Side-chain changes in a minibinder against a Dps-family protein

The site posed a problem of mixed chemistry: its helices and loops placed charged side chains beside aliphatic and aromatic ones, so a binder had to cover nonpolar surface while accommodating nearby charges. The target was a DNA-binding ferritin-like protein of the Dps family from Actinomycetes, possibly a single domain of it. All structures and binding outcomes described here were computed, and none was measured.

Target sequence: MSALIEKVVGDIGEKKRWQQYRARVRELPPGHRTAVEALERYLLRRGAITEGGVLVDLHEELVGTFEQAASRGTPIGEVVGADPVRFAEVLLGGYAAGEWIAGERQRLVAAFAAAQAQDGAAS

Starting binder sequence: SKEDKKREREYLIGALESAKAAVKSTYKKVLFYSDDPKLILSYAKLEIKIVKKLDKLIKELEKQ

The two are predicted to dock like this:
Amino acid sequence: MSALIEKVVGDIGEKKRWQQYRARVRELPPGHRTAVEALERYLLRRGAITEGGVLVDLHEELVGTFEQAASRGTPIGEVVGADPVRFAEVLLGGYAAGEWIAGERQRLVAAFAAAQAQDGAAS
Amino acid sequence: SKEDKKREREYLIGALESAKAAVKSTYKKVLFYSDDPKLILSYAKLEIKIVKKLDKLIKELEKQ
Repeated sequence: MSALIEKVVGDIGEKKRWQQYRARVRELPPGHRTAVEALERYLLRRGAITEGGVLVDLHEELVGTFEQAASRGTPIGEVVGADPVRFAEVLLGGYAAGEWIAGERQRLVAAFAAAQAQDGAAS
Repeated sequence: SKEDKKREREYLIGALESAKAAVKSTYKKVLFYSDDPKLILSYAKLEIKIVKKLDKLIKELEKQ
């Protein structure tokens, strides 16, 4: 099967899950819907995640959080706190292993382990 | 020096990997937001072409 055909088949499933996520967003009360749409815009433009399944997983957690808040009558300011950018980054942090840059984080950690061993040997 | 050139290659590879991530991210936005199958297919072909070219350049740098 060609690379294009294989890509299209997998992407149809991802798009279907995304459409289901979007339907959940549309059912939120207006304030909660606006908050989720703003966070979605930020997260997509942030571009940290390039794998569609992981990207959908992140957004399913996002909408689930706001669905639960809406059902409990929790104001959106209480959900995100004073800093919606920090909220988005904390949420994204739960998916750090799925970021395209994840290997560089592991490389940095390994480099510091080696450097600390060199430092301890010199002392 | 050889070590300086190796580090320069690693930085260039990193830049190409950033460009590849940006291309993949752009395609996912088209996939998720467009209802036009022809537009989605057009961008899927574009993504495959660009990623293939970037991967070829990365492999050439890794060989040095």

The binder had 64 residues and met the target through two helices and the loop between them. Each step was made on the working design, the best so far, and compared with it.

Step 1 was Lys24Glu + Glu47Trp. Binder Lys24, in the first helix, lay against target Thr50, while Glu47, in the second, formed a salt bridge with target Lys7. The takeaway was that predicted binding deteriorated, and the pair was dropped. The variant could not be placed reliably on the target, so its contacts were unknown. Losing the salt bridge may have contributed, but neither change was tested alone.

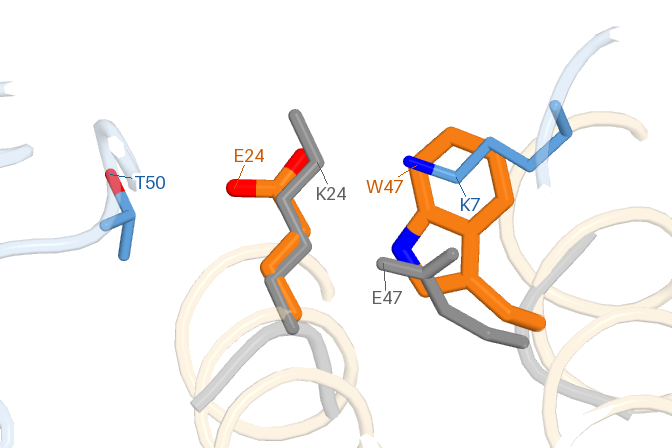
Lys24Glu + Glu47Trp near target Lys7 and Thr50, with old side chains in gray, new ones in orange and target residues in blue. In every panel, a dashed line is a polar contact in that particular model; the description keeps to bonds found in a majority of the models.

Step 2 was Lys28Leu, in the first helix, where the lysine formed salt bridges with target Asp11 and Glu14 and rested against Gly52. In summary, this was a predicted improvement, and it entered the working design. Leucine gave up both bridges and contacted target Thr50, Gly52 and Leu55. Covering this largely nonpolar patch was probably worth more than the ion pairs, whose attraction is partly offset by the cost of removing water from the charges.

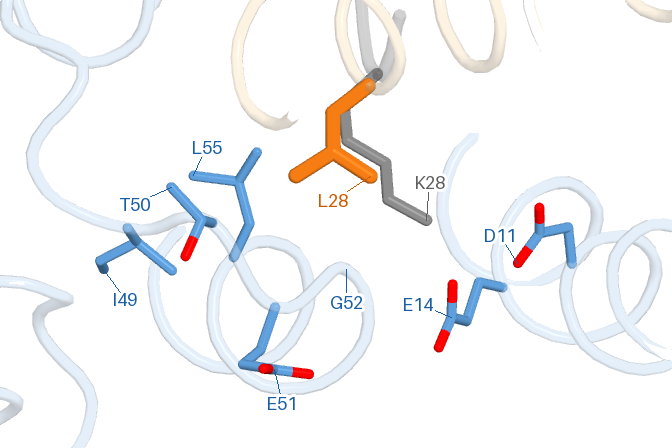
Lys28Leu with target Asp11, Glu14, Thr50, Gly52 and Leu55.

Step 3, Leu41Thr, replaced a second-helix leucine that lay against target Leu4. The change left predicted binding about where it was and was not kept. The shorter threonine only grazed Leu4, which suggested that this hydrophobic contact contributed little.

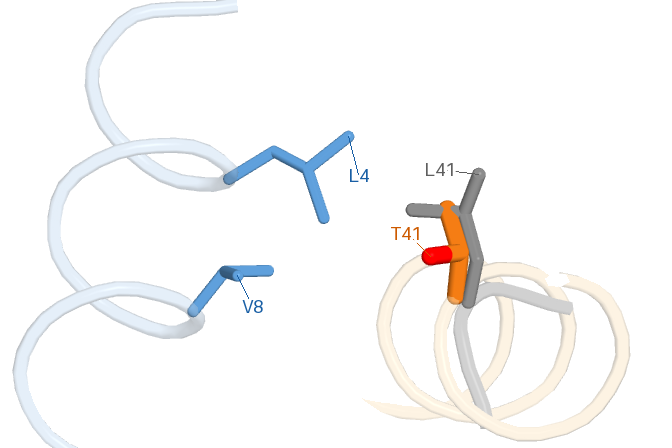
Leu41Thr with target Leu4 and Val8.

Step 4, Ser25Leu, changed a first-helix serine that made only glancing contact with target Leu44, Gly47 and Thr50. Introduced into the binder, it gave a higher computed affinity and was carried forward. Leucine settled against Gly47 and Thr50 in a target loop, plausibly filling space that serine had left open. The gain came although binder Leu28 lost touch with target Leu55 and binder Lys29 lost its hydrogen bond to the backbone of target Leu44.

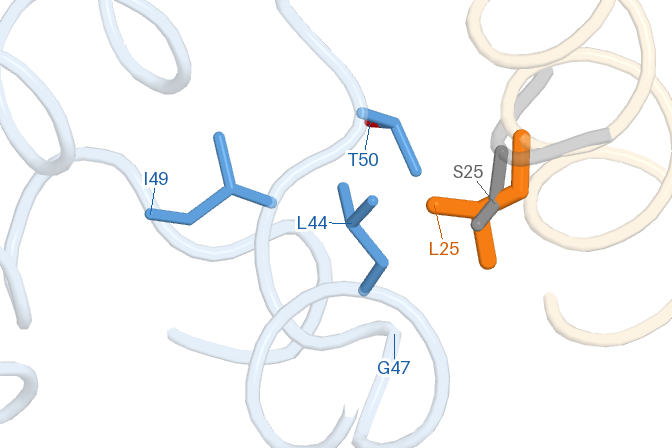
Ser25Leu with target Leu44, Gly47, Ile49 and Thr50.

Step 5, Leu25Phe, returned to that position, where leucine now met target Gly47 and Thr50. For this variant the predicted affinity declined, and leucine stayed. Phenylalanine retained both contacts and also reached target Ala48, Ile49 and Trp100, so the contacts alone did not explain the loss. With leucine ahead of both serine and phenylalanine, the loop seemed to suit a medium-sized aliphatic group better than a small polar one or a rigid ring.

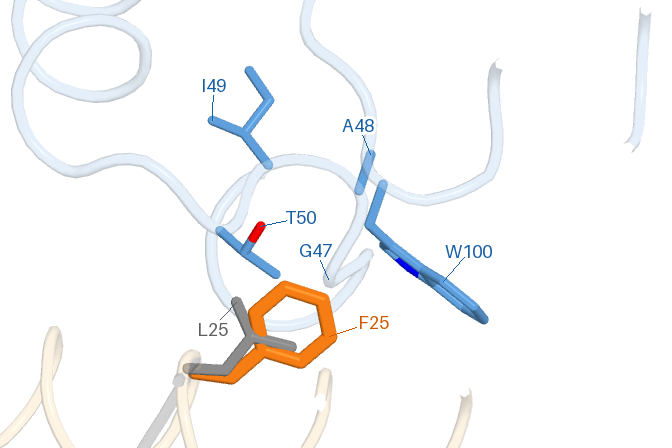
Leu25Phe with target Gly47, Ala48, Ile49, Thr50 and Trp100.

Step 6, Lys59Glu, reversed a charge on the second helix at a residue with no lasting target contact. In silico, affinity was on par with the working design, which remained unchanged. Glutamate also stayed clear of the target, probably too far away for its charge to matter.

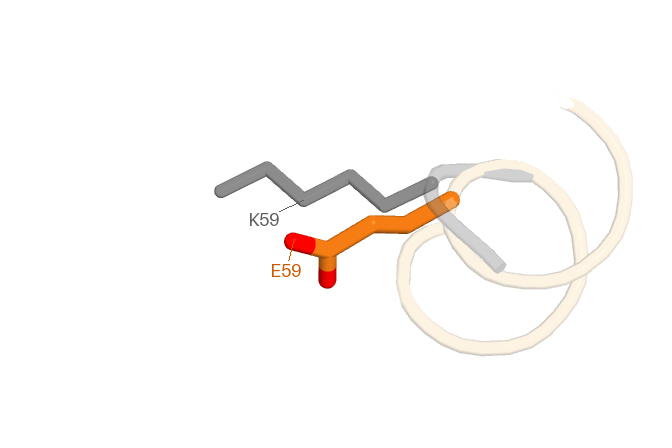
Lys59Glu, with no target residue close enough to be drawn.

Step 7, Ala22Gly, removed a first-helix methyl group that had no consistent partner on the target. Predicted binding held steady, and the change was set aside. Glycine found no partner either. Binder Ser18 came into contact with target Trp100, with no evident benefit.

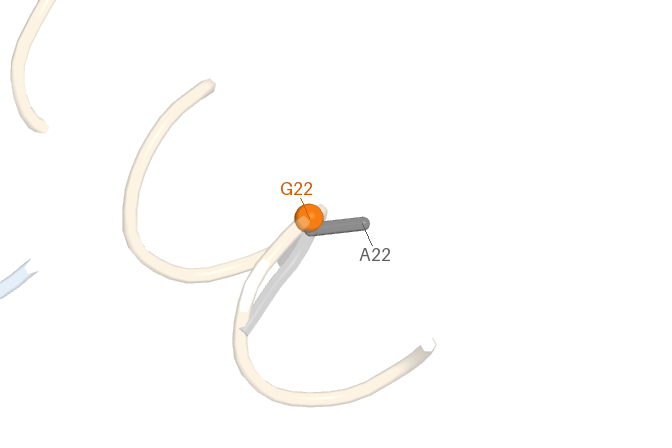
Ala22Gly, with no target residue near enough to be shown.

Step 8, Asp35Glu, lengthened an acidic residue in the binder's loop that brushed target Lys15 and Gln19. It amounted to a neutral change in the prediction and was not adopted. Glutamate touched the same residues just as lightly, so the extra methylene evidently did not bring it into a salt bridge with Lys15.

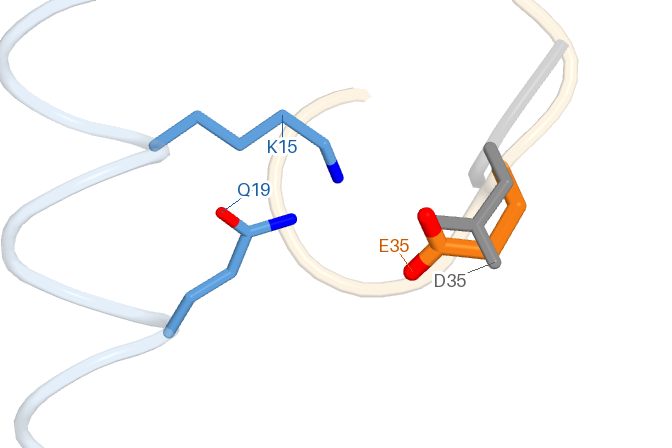
Asp35Glu with target Lys15 and Gln19.

Step 9, Lys63Ala, shortened a lysine near the binder's C-terminus that did not engage the target. It had no appreciable effect on modelled binding, and lysine was retained. Alanine likewise made no stable contact, consistent with a position outside the interface.

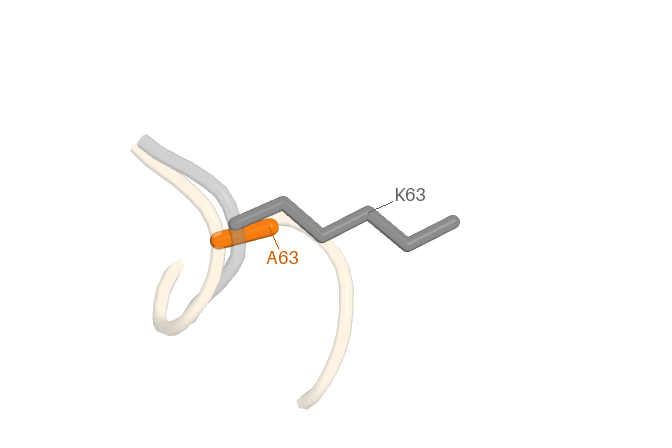
Lys63Ala, with no target residue within drawing range.

Step 10, Ala21Arg, replaced a first-helix alanine that sat against target Trp100. Once introduced, it compromised the predicted affinity and was rejected. Arginine kept the Trp100 contact and added Thr50, while binder Glu17 no longer lay close to the like charge of target Glu104. Both shifts looked favorable and left the result unexplained. One possibility was that a long, charged side chain fitted poorly where a methyl group had allowed a close approach to the indole ring.

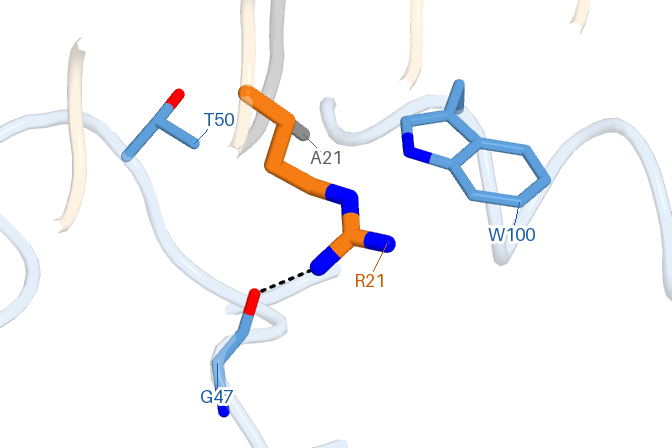
Ala21Arg with target Gly47, Thr50 and Trp100.

Step 11, Ile48Leu, altered a second-helix residue in contact with target Leu4 and Lys7. The variant's computed affinity held steady, and isoleucine remained. Leucine met the same two residues, suggesting that either isomer supplied adequate nonpolar surface.

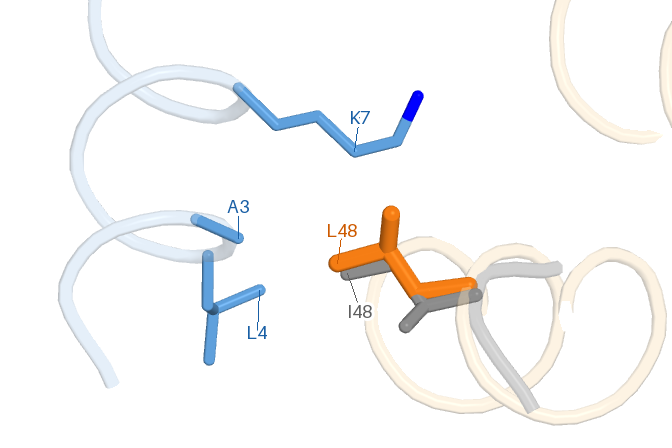
Ile48Leu with target Ala3, Leu4 and Lys7.

Step 12 was Glu10Asp, in the first helix. The glutamate had paired with target Arg107 in the starting design but by now had no persistent contact. In silico, affinity matched that of the working design, and the change was not taken up. The shorter aspartate did not restore the salt bridge.

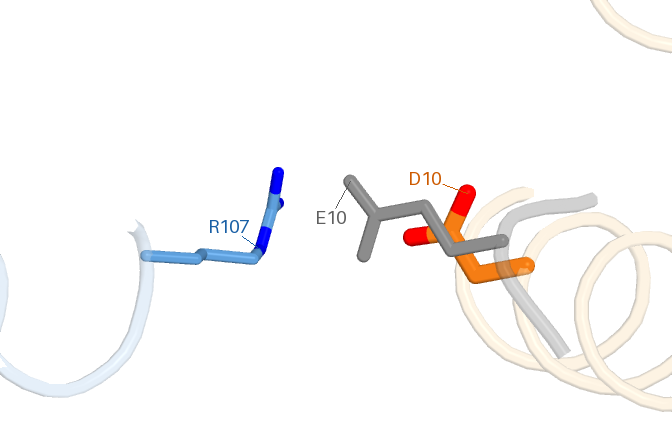
Glu10Asp with target Arg107.

Step 13 was Lys29Thr + Ala44Met. Binder Lys29, in the first helix, rested against target Leu44, and binder Ala44, in the second, against target Lys7. The upshot was that predicted binding improved, and both changes joined the working design. Thr29 had no regular contact, whereas Met44 reached both Lys7 and Val8. Binder Tyr27 lost contact with target Lys7, as did binder Leu41 and Lys45 with target Leu4. Flexible methionine may have fitted well against valine and the aliphatic stem of lysine, but the gain could not be assigned to either change alone.

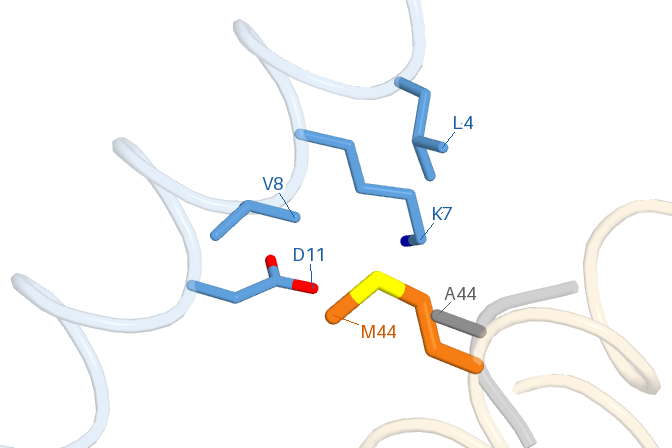
Ala44Met with target Leu4, Lys7, Val8 and Asp11.

Step 14 was Ala21Leu + Tyr33Arg, both in the first helix. Ala21 touched target Trp100, while Tyr33 lay against target Trp18 and Leu44 and hydrogen-bonded to Glu40. In summary, this was a large predicted setback, and the pair was discarded. Leu21 contacted Thr50 and Trp100. Arg33 formed a salt bridge with Glu40 and kept Leu44 but lost Trp18. Elsewhere, binder Leu31 and Phe32 stopped packing against target Lys15, although Phe32 gained a backbone hydrogen bond to it and Leu25 regained lapsed contacts with Gly47 and Thr50. Losing the aromatic ring, crowding position 21, or both could have been responsible.

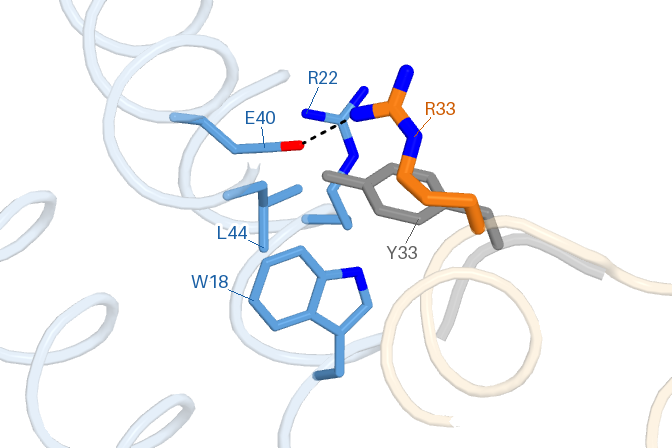
Tyr33Arg with target Trp18, Arg22, Glu40 and Leu44.

Step 15, Ala22Gly + Lys63Ala, combined two earlier changes at residues without stable target contacts. The combination did not move predicted binding and was not retained. Neither new residue engaged the target, in line with their separate results.

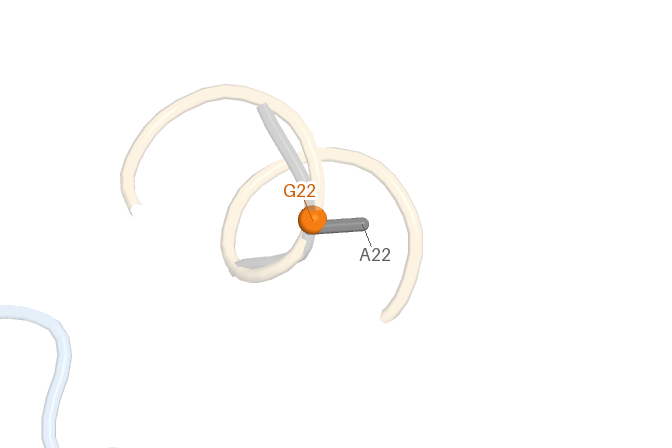
Ala22Gly, with no target residue close enough to appear.

Step 16 was Glu17Met + Leu31Tyr, both in the first helix. Glu17 lay near the like charge of target Glu104. Leu31 contacted target Asp11 and Lys15 and made a backbone hydrogen bond to the latter. Together the changes lowered the computed affinity and were dropped. Met17 reached target Trp100, and Tyr31 kept leucine's contacts while adding a hydrogen bond to the Asp11 backbone. Binder Tyr27 exchanged packing against Asp11 for Lys7, and Ile40 lost Lys15, while Leu41 regained Leu4 and Phe32 gained a backbone hydrogen bond to Trp18. The larger ring may have displaced its neighbors, although the two changes were not separated.

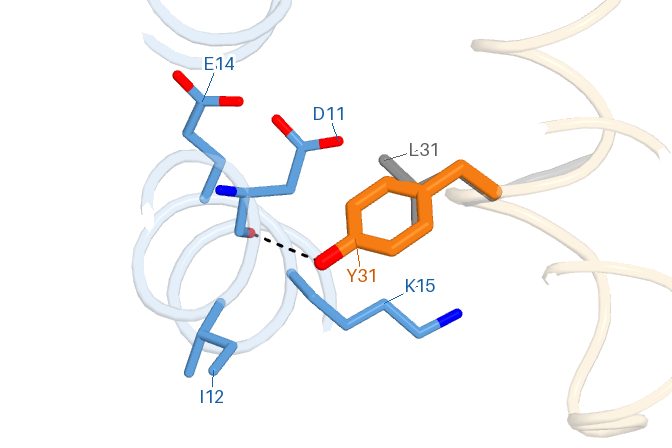
Leu31Tyr with target Asp11, Ile12, Glu14 and Lys15.

Step 17, Glu17Asp, shortened the binder glutamate next to target Glu104. For this variant the predicted affinity was essentially unchanged, and glutamate stayed. Aspartate no longer sat close to Glu104 and only skimmed Trp100, which suggested that the repulsion had cost little.

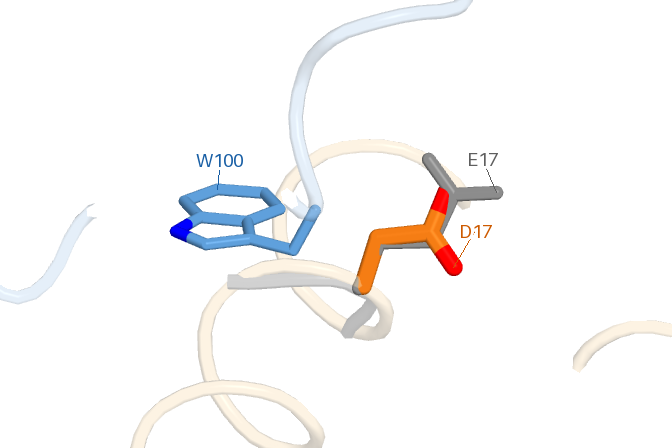
Glu17Asp with target Trp100.

The best design overall came from step 13 and carried Ser25Leu + Lys28Leu + Lys29Thr + Ala44Met. Its predicted binding was far better than that of the starting design, and its interface was modelled with confidence.

Final binder sequence: SKEDKKREREYLIGALESAKAAVKLTYLTVLFYSDDPKLILSYMKLEIKIVKKLDKLIKELEKQ

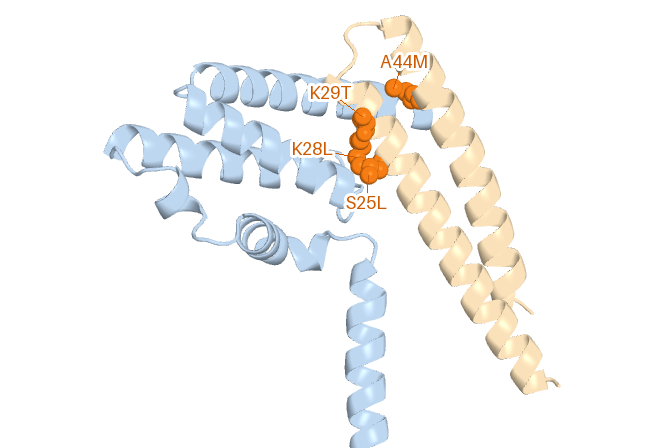
The final complex, with the target in pale blue, the binder in pale orange and side chains that differ from the start as orange spheres.

The predictions favored an interface centered on nonpolar and aromatic side chains of the binder's first helix. Phe32, never varied, had the broadest reach, meeting target Glu14, Lys15, Trp18, Gly52, Leu55 and Val56. Beside it, Tyr33 covered target Trp18 and Leu44 and hydrogen-bonded to Glu40. Binder Tyr27 and Leu31 lay against target Asp11, with Tyr27 hydrogen-bonding to it, and the backbones of Leu31 and Ser34 bonded to target Lys15. Leucine was preferred at positions 25 and 28, near the target's Gly47 to Gly52 stretch, although Leu25 had no steady contact in the final model. Small Ala21 suited target Trp100. On the second helix, Ile40 met target Lys15, and target Lys7 was surrounded by Met44 (favored together with Thr29), acidic Glu47, and isoleucine or leucine at 48.

The predictions argued against phenylalanine at 25 and arginine at 21. Leucine at 21, arginine at 33, methionine at 17, tyrosine at 31, glutamate at 24 and tryptophan at 47 lost only in pairs and remained individually suspect. The changes tried at positions 10, 22, 35, 41, 59 and 63 made little difference. Overall, well-fitted aliphatic side chains did more for predicted binding than extra bulk or additional contacts as such.